# Mutational analysis of a minibinder designed against a bacterial phage-related protein

Target, a phage-related protein from bacteria: MRDLDVRLALHETVLARHRDDPETIVIDEFGLNWGVVRVDVAVVNGTIHGYEIKSDSDTLDRLPVQAEMYGRVLDRVTLVAGRHLAAAERQVPDWWGLCEAIEVAPGQVRLRSVRRARSNRNLDLKAVAMLLWRDEALAILEEMGCAAGLRGKPRRALYGALVERLSSTQLRSRVRRALKRRGPAWRAGPPRT

Starting binder: MKEEVLKELDELFEEIEEIAEEMAKETGDEEGAEAIEEDVMGNVDELLDIVEDAGGSEELLREAERFIRRIRRFLRELLRRIRQ

Predicted starting complex, target first:
């Protein structure tokens, strides 16, 4: 079962209702931590829900690192897998959702929820702020009247200032709003191979 | 089947309620109230998944509608307290 077949099934079934919701965006290949990892699909509305696909040809070698990094940033995560599902379940936190990918015919994948994703209780607010581009972080500080002395500073200083000055609730909301303002080409991810 | 779905909906509601109450402790302004509303309604998407996974029968859709009304009532009361 190929990654593309599972990805298509995800977009056409589980995620299909989001196409008609103007308050929701769907992002392919959502980069975290300056591109160190990318979650396969992210759904951004009042939360950020990541979907990680493990095709039958994948190894699980990077899954522990992915779980650590996703857990700093994402409000919910669902693992989507076929043959690897049981092994992957043992490597991810209990709050992750699990979705079984079943090949019902060649190239045709059906998805079945095994367990619902729970809310992440351990977000790293600095990691959340780092989702912002530099100019987005600066724009937020300018709107707050807090940009003085920061315009010439590296991004890390801007993220630190945001975390210091905003509550968790405010920071998460402003980050989601910034992501939603980005153009549709950014949301679509790389071309299929 | 129906009992299992109702249990999952109750667990989802309790999760939403707990998180929204925690967020309310952090904020007392309109921007914060809007953020809480967005978060609560974002979690309602999980309710639709629960119903669809169970087959999406008319009876289950009515249960989902009841839970959405319960969520909206909770949200109205919470936001009223924040805005006082």
């Amino acid at each position: 079962m190929r990654d593309l077949d599972v990805r298509l099934a995800l977009h056409e079934t589980v995620l299909a209702r989001h196409r008609d919701d103007p308050e929701t965006i769907v992002i392919d290949e959502f980069g975290l931590n300056w591109g160190v990892v990318r979650v396969d699909v992210a759904v951004v509305n009042g939360t950020i829900h990541g979907y990680e696909i493990k095709s039958d040809s994948d190894t699980l070698d990077r899954l522990p690192v992915q779980a650590e990094m996703y857990g700093r940033v994402l409000d919910r995560v669902t693992l989507v897998a076929g043959r690897h599902l049981a092994a992957a379940e043992r490597q991810v936190p209990d709050w992750w959702g699990l979705c079984e990918a079943i090949e019902v015919a060649p190239g045709q994948v059906r998805l079945r929820s095994v367990r619902r994703a729970r809310s992440n209780r351990n977000l790293d607010l600095k990691a959340v702020a780092m989702l912002l581009w530099r100019d987005e972080a600066l724009a937020i500080l300018e709107e707050m009247g807090c940009a003085a002395g920061l315009r010439g500073k590296p991004r890390r200083a801007l993220y630190g200032a945001l975390v210091e000055r905003l509550s968790s609730t405010q920071l998460r909301s402003r980050v989601r709003r910034a992501l939603k303002r980005r153009g549709p080409a950014w949301r679509a991810g790389p071309p299929r191979t | 089947m129906k009992e299992e779905v109702l249990k999952e909906l109750d667990e989802l509601f309790e999760e939403i309620e707990e998180i929204a109450e925690e967020m309310a402790k952090e904020t007392g302004d309109e921007e914060g109230a809007e953020a809480i509303e967005e978060d609560v309604m974002g979690n309602v998407d999980e309710l639709l998944d629960i119903v669809e996974d169970a087959g999406g029968s008319e009876e289950l859709l009515r249960e989902a509608e009841r839970f959405i009304r319960r969520i909206r009532r909770f949200l109205r009361e919470l936001l009223r307290r924040i805005r006082q």

All structures and binding outcomes are in silico predictions, and none was measured.

## 1. E46L

When E46L was applied, binding was predicted to strengthen. Binder Glu46, on helix 2, had lain against target Arg76, forming a salt bridge with it and a hydrogen bond with target His49. Leucine retained only the packing, and binder Asp53 also lost its hydrogen bond to target Ser113. A nonpolar side chain may suit the hydrocarbon portion of Arg76 better than a carboxylate, which is costly to strip of water. This design became the current lead.

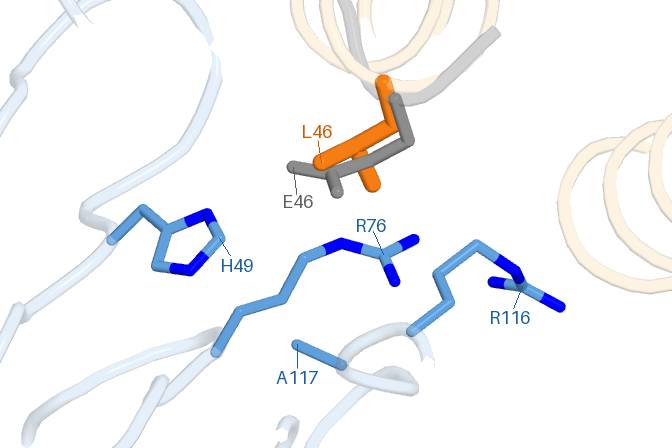
E46L beside target His49, Arg76 and Arg116, with the old side chain in gray, the new one in orange and target residues in blue. Here and below, any dashes link polar atoms that lie close in one sampled model; the description keeps to bonds found in a majority of the models.

## 2. I36Y and N43I

Following I36Y and N43I, predicted binding was sharply reduced. Binder Ile36 had only grazed target Thr169, while binder Asn43 had hydrogen-bonded to target Arg76. The variant could not be placed reliably on the target. Isoleucine cannot form that side-chain hydrogen bond and tyrosine needs more room, so either mutation could have been responsible. Neither was retained.

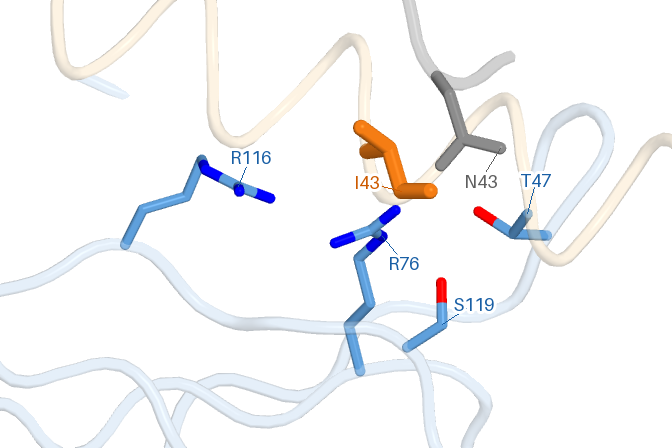
N43I superimposed on the earlier design's pose, with target Thr47, Arg76, Arg116 and Ser119.

## 3. L46A and L48E

Benchmarked against the current lead, the design with L46A and L48E ranked lower for predicted binding. Binder Ala46 touched target Arg116 in place of Arg76, while binder Glu48 kept the leucine's packing against target Arg17 and added a salt bridge. Among other shifts, binder Glu52 lost its own bridge to Arg17, and binder Asp45 no longer rested on target His18. The new ion pair may thus have merely replaced another while useful packing was lost. The lead was unchanged.

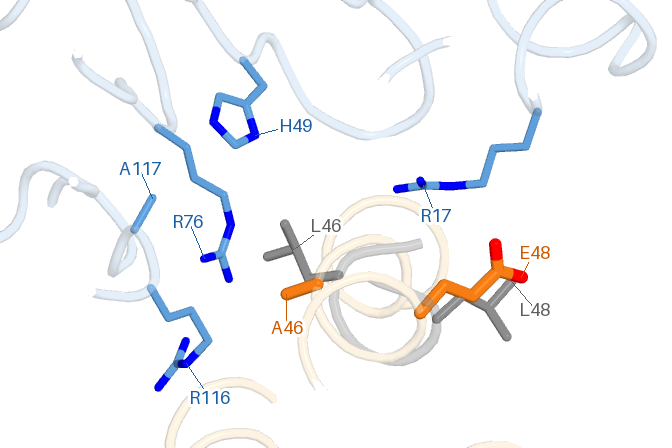
L46A and L48E with target Arg17, His49, Arg76 and Arg116.

## 4. L12E

Introducing L12E gave looser predicted binding. Binder Leu12, on helix 1, had rested against target Arg116, whereas glutamate formed salt bridges with target Arg76 and Arg116. Arg116 also exchanged binder Glu8 for Glu11 as a partner. As at binder position 46, nonpolar contact with an arginine appeared to be worth more than added charge pairing, perhaps because binder Glu15 already engaged these arginines. Leu12 was kept.

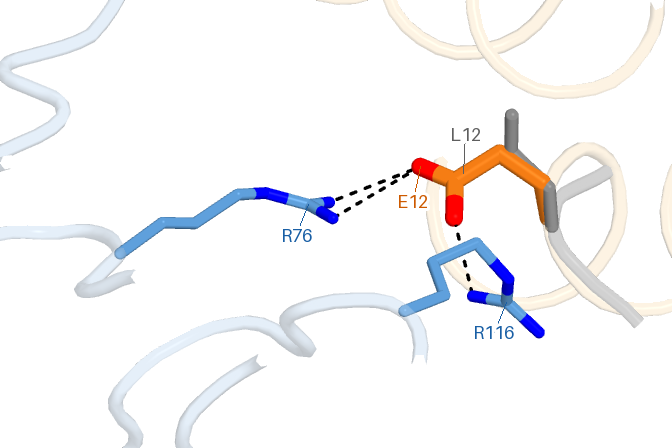
L12E with target Arg76 and Arg116.

## 5. D45Q and L46E

D45Q and L46E in the binder weakened modelled binding. Binder Gln45 preserved the backbone hydrogen bond to target Arg17 and the contact with target His18, but the salt bridge to Arg17 became a hydrogen bond and the bond to target Asn45 disappeared. Binder Glu46 regained its hydrogen bond to target His49 and touched Arg76 without an ion pair. Reversal of the favorable E46L could explain the decline, leaving the effect of Gln45 unresolved. The pair was discarded.

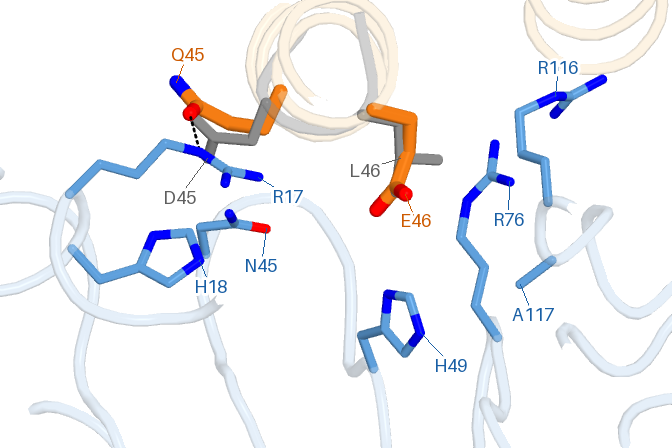
D45Q and L46E with target Arg17, His18, Asn45, His49 and Arg76.

## 6. N43Q and S57E

With N43Q and S57E, computed binding deteriorated greatly relative to the current lead. No dependable bound arrangement emerged. Binder Ser57 lay in a loop without persistent target contact, which made the hydrogen bond from binder Asn43 to target Arg76 the more obvious suspect. Glutamine carries the same amide on a longer arm and may have misplaced it, although an effect of the loop mutation could not be excluded. The lead stood.

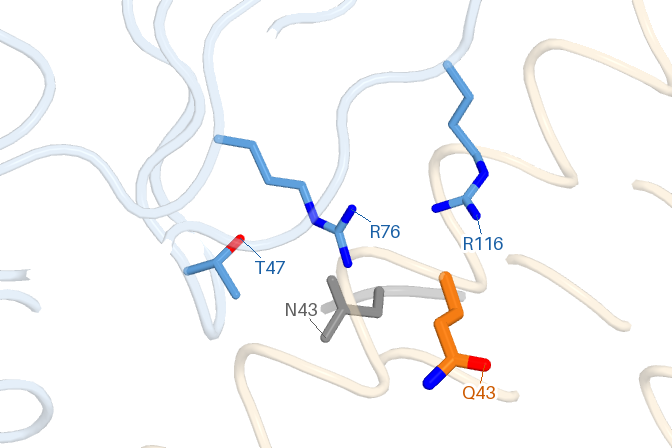
N43Q overlaid on the earlier design's pose, with target Thr47, Arg76 and Arg116.

## 7. K7R

When K7R was applied, predicted binding remained about the same. Neither lysine nor arginine at this position on binder helix 1 made lasting contact with the target, and the exchange preserved the positive charge. The mutation was not carried forward.

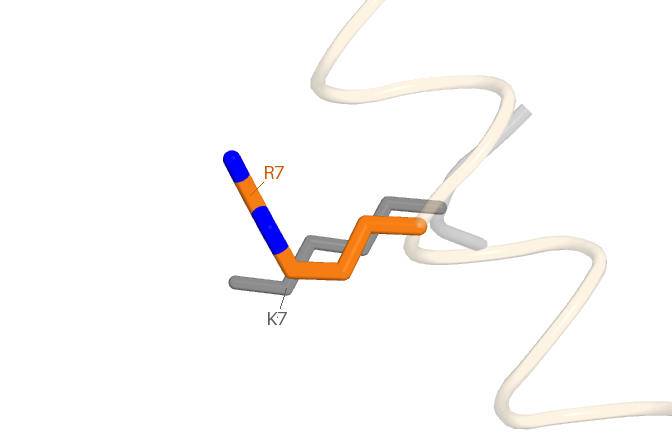
K7R, with no target residue near enough to be drawn.

## 8. D45M and L48Y

Following D45M and L48Y, predicted binding was enhanced. Binder Met45 gave up the aspartate's polar bonds to target Arg17 and Asn45 and lay against Arg17 and His18. Binder Tyr48 contacted Arg17, as the leucine had. A flexible thioether and an aromatic ring plausibly covered this part of the target helix better, although their contributions were not separated. Both mutations joined E46L in the current lead.

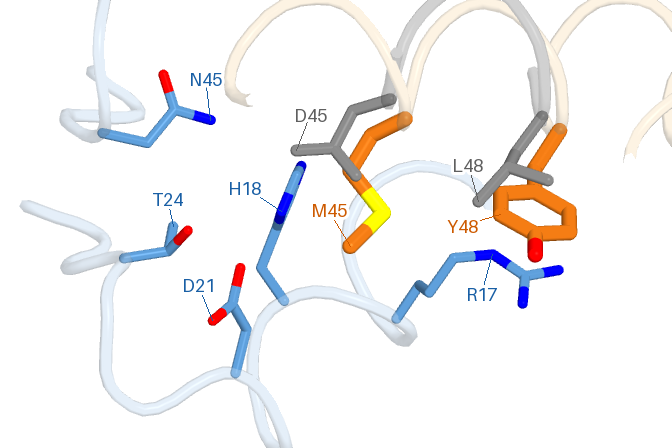
D45M and L48Y with target Arg17, His18, Asp21, Thr24 and Asn45.

## 9. A35L and N43H

Compared with the current lead, the design with A35L and N43H ranked lower for predicted binding. Binder Ala35 had only brushed the target, whereas leucine packed against target Thr169 and Gln170. Binder His43 maintained a hydrogen bond to target Arg76 and added contact with Thr47. However, binder Asp29 lost its hydrogen bond to target Gln170, and binder Glu31 its salt bridge to target Arg174. The added bulk may have displaced these polar contacts. Neither mutation was kept.

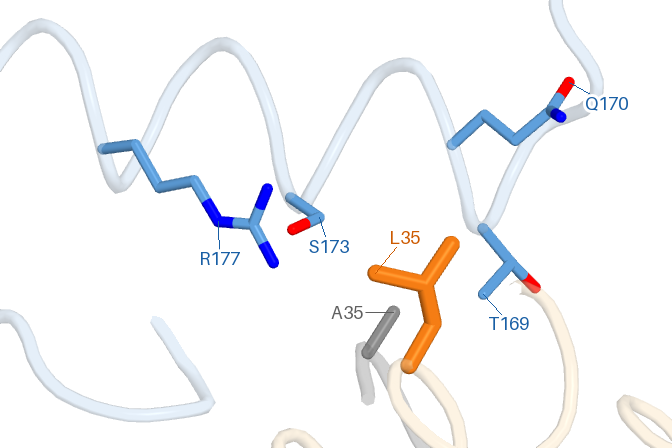
A35L with target Thr169, Gln170, Ser173 and Arg177.

## 10. D53I

Introducing D53I gave much looser modelled binding. Binder Asp53, late in helix 2, had touched target Ser113 and hydrogen-bonded to its backbone. The variant's position on the target was too uncertain to assign contacts. An isoleucine side chain can supply neither that bond nor a negative charge, suggesting that this edge of the interface needed a polar or acidic residue. Asp53 was retained.

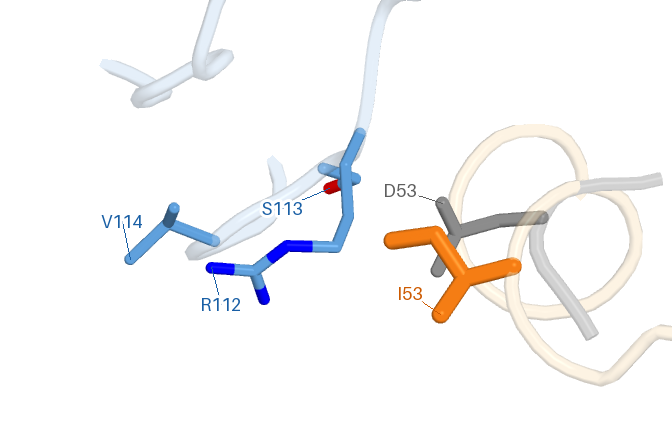
D53I superimposed on the earlier design's pose, with target Arg112, Ser113 and Val114.

## 11. E15K and L46Y

E15K and L46Y in the binder severely weakened predicted binding. Binder Glu15 had formed salt bridges with target Arg76 and Arg116 and hydrogen bonds with Ser119, while binder Leu46 lay against Arg76. No reliable complex was obtained for the variant. Lysine would be expected to repel these arginines, and tyrosine may have been too large for the leucine's site, but the effects could not be distinguished. The lead was unchanged.

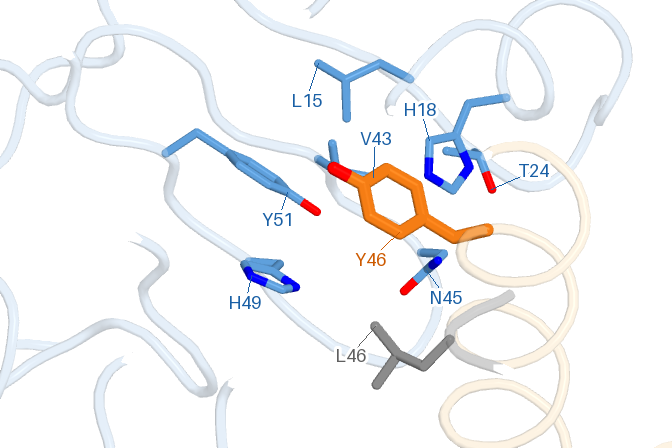
L46Y overlaid on the earlier design's pose, with target Leu15, His18, Val43, His49 and Tyr51.

## 12. N43Y and Y48E

With N43Y and Y48E, computed binding deteriorated markedly relative to the current lead. Binder Tyr43 leaned on target Thr47 and Arg76 but lacked the asparagine's hydrogen bond. Binder Glu48 replaced aromatic packing against target Arg17 with a salt bridge, and binder Met45 also lost contact with that arginine. The missing bond to Arg76, the reduced cover of Arg17, or both could account for the result. The mutations were dropped.

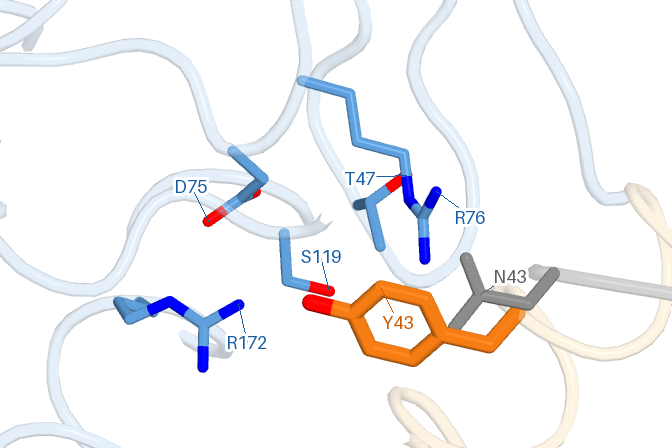
N43Y with target Thr47, Asp75, Arg76, Ser119 and Arg172.

## 13. E11M and M45K

When E11M and M45K were applied, binding was predicted to weaken greatly. In the current lead, binder Glu11 made only glancing contact with target Arg116 and Arg118, while binder Met45 sat against target Arg17 and His18. The variant had no well-defined binding mode. Removing an acid and placing a lysine near Arg17 both made the binder more positive, which probably suited this basic surface poorly. Neither mutation was adopted.

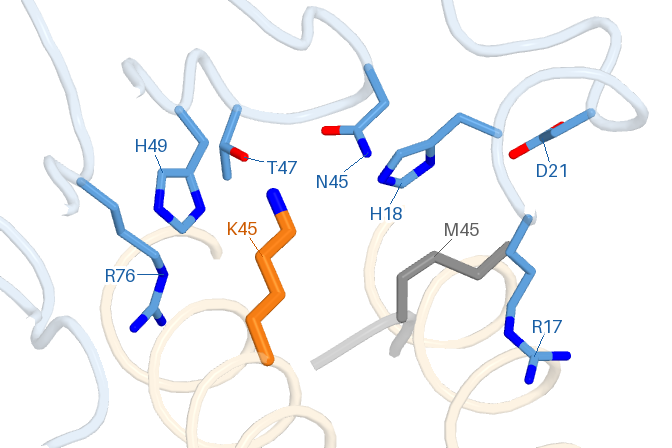
M45K superimposed on the earlier design's pose, with target Arg17, His18, Asp21 and Asn45.

## 14. L46A

Following L46A alone, predicted binding was strongly reduced. Binder Leu46 had packed against target Arg76, whereas alanine made no sustained target contact, and neighboring binder Met45 lost its contact with target His18. Added contacts from binder Glu15 to target Ser119 and from binder Asp53 to target Ser113 did not compensate. This single mutation suggested that leucine contributed through its nonpolar bulk, beyond simply removing the original charge. Leu46 was kept.

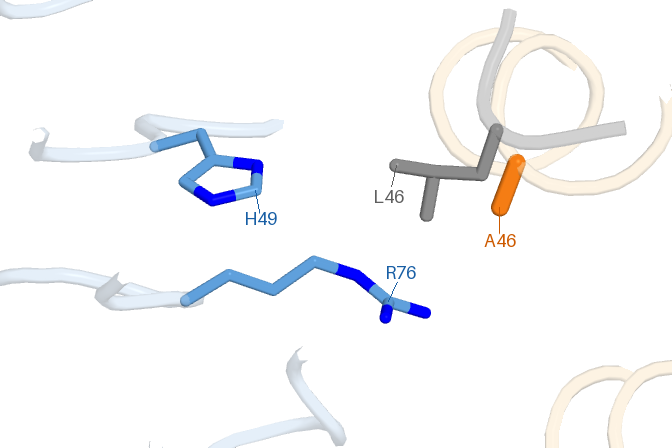
L46A with target His49 and Arg76.

## 15. D39N and I82Q

Benchmarked against the current lead, the design with D39N and I82Q ranked higher for predicted binding. Binder Asp39 had formed a salt bridge with target Arg172, whereas asparagine only skimmed target Gly46 and Thr47. Binder position 82, on helix 3, had no stable target contact before or after. Elsewhere, binder Glu15 gained packing against target Ser119, and binder Asp29 lost its hydrogen bond to target Gln170. These contacts did not readily explain the gain. Both mutations entered the current lead.

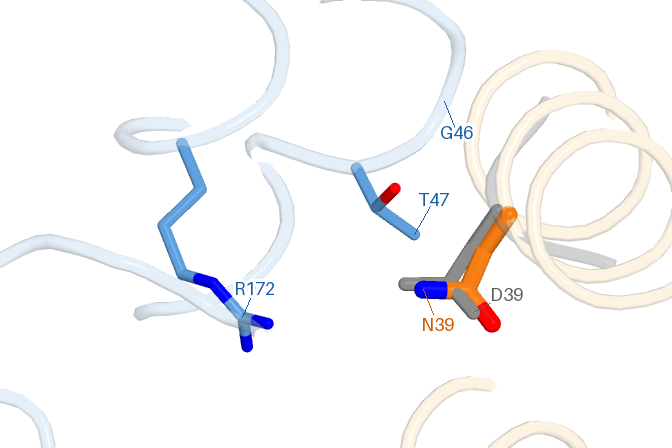
D39N with target Gly46, Thr47 and Arg172.

## 16. D49A and E52M

Introducing D49A and E52M gave far looser predicted binding. Binder Asp49 and Glu52, on successive turns of helix 2, had each formed a salt bridge with target Arg17. The variant could not be positioned with confidence. Neither replacement can pair with a charge, so Arg17 may have needed an acidic partner in addition to nonpolar cover, although which acid mattered more was unresolved. Both acids were retained.

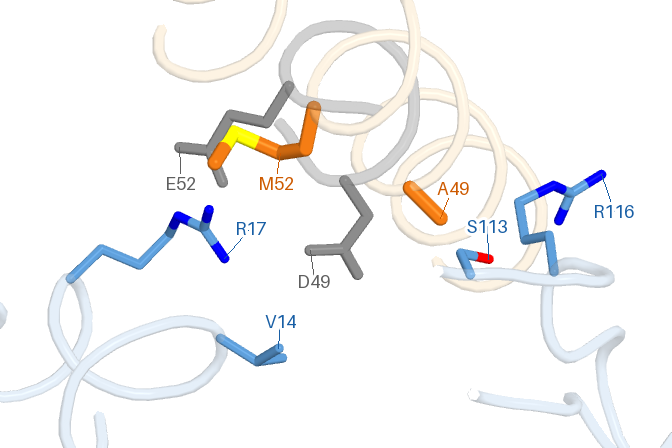
D49A and E52M overlaid on the earlier design's pose, with target Val14, Arg17, Ser113 and Arg116.

## Best design and preferences of the target

Design 15 was the best overall. It carried D39N, D45M, E46L, L48Y and I82Q, ranked far above the starting binder for predicted binding, and had a confidently modelled interface.

Final binder: MKEEVLKELDELFEEIEEIAEEMAKETGDEEGAEAIEENVMGNVMLLYDIVEDAGGSEELLREAERFIRRIRRFLRELLRRQRQ

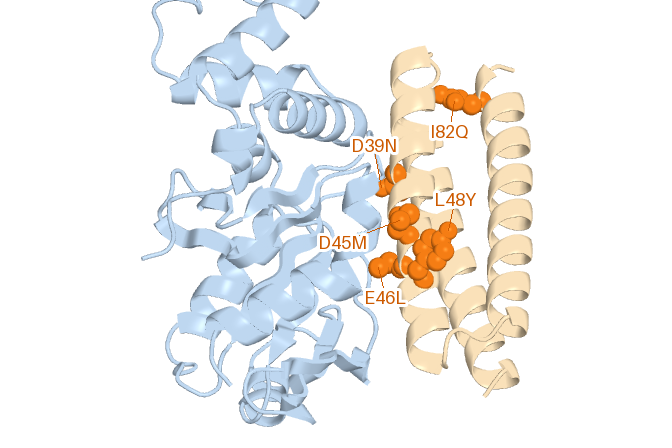
The final complex, with the target in pale blue, the binder in pale orange and side chains that differ from the start as orange spheres.

The predictions favored an acidic binder face against this arginine-rich site. On helix 1, binder Glu15 engaged target Arg76, Arg116 and Ser119. Binder Glu8, Glu11, Glu18 and Glu22 paired with target Arg116, Arg118 and Arg121, while binder Met23 and Glu26 met target Thr169. On helix 2, binder Glu31 paired with target Arg174 and Arg177. Mutations supported keeping binder Asp53 at target Ser113 and, jointly, binder Asp49 and Glu52 at target Arg17.

Among those acids, the predictions favored substantial nonpolar side chains lying against the arginines. The clearest cases were binder Leu46 on target Arg76 and binder Leu12 on target Arg116, which binder Ile50 also contacted. Binder Met45 and Tyr48 were favored as a pair around target Arg17 and His18. Asparagine remained the safest choice at binder position 43, although every replacement was accompanied by a second mutation.

The predictions disfavored replacing Leu12 or Leu46 with glutamate, even where salt bridges formed, as well as shrinking Leu46 to alanine or replacing Asp53 with isoleucine. On the weaker evidence of paired mutations, they also disfavored lysine at binder positions 15 and 45, glutamate at 48, and added bulk at 35 and 36.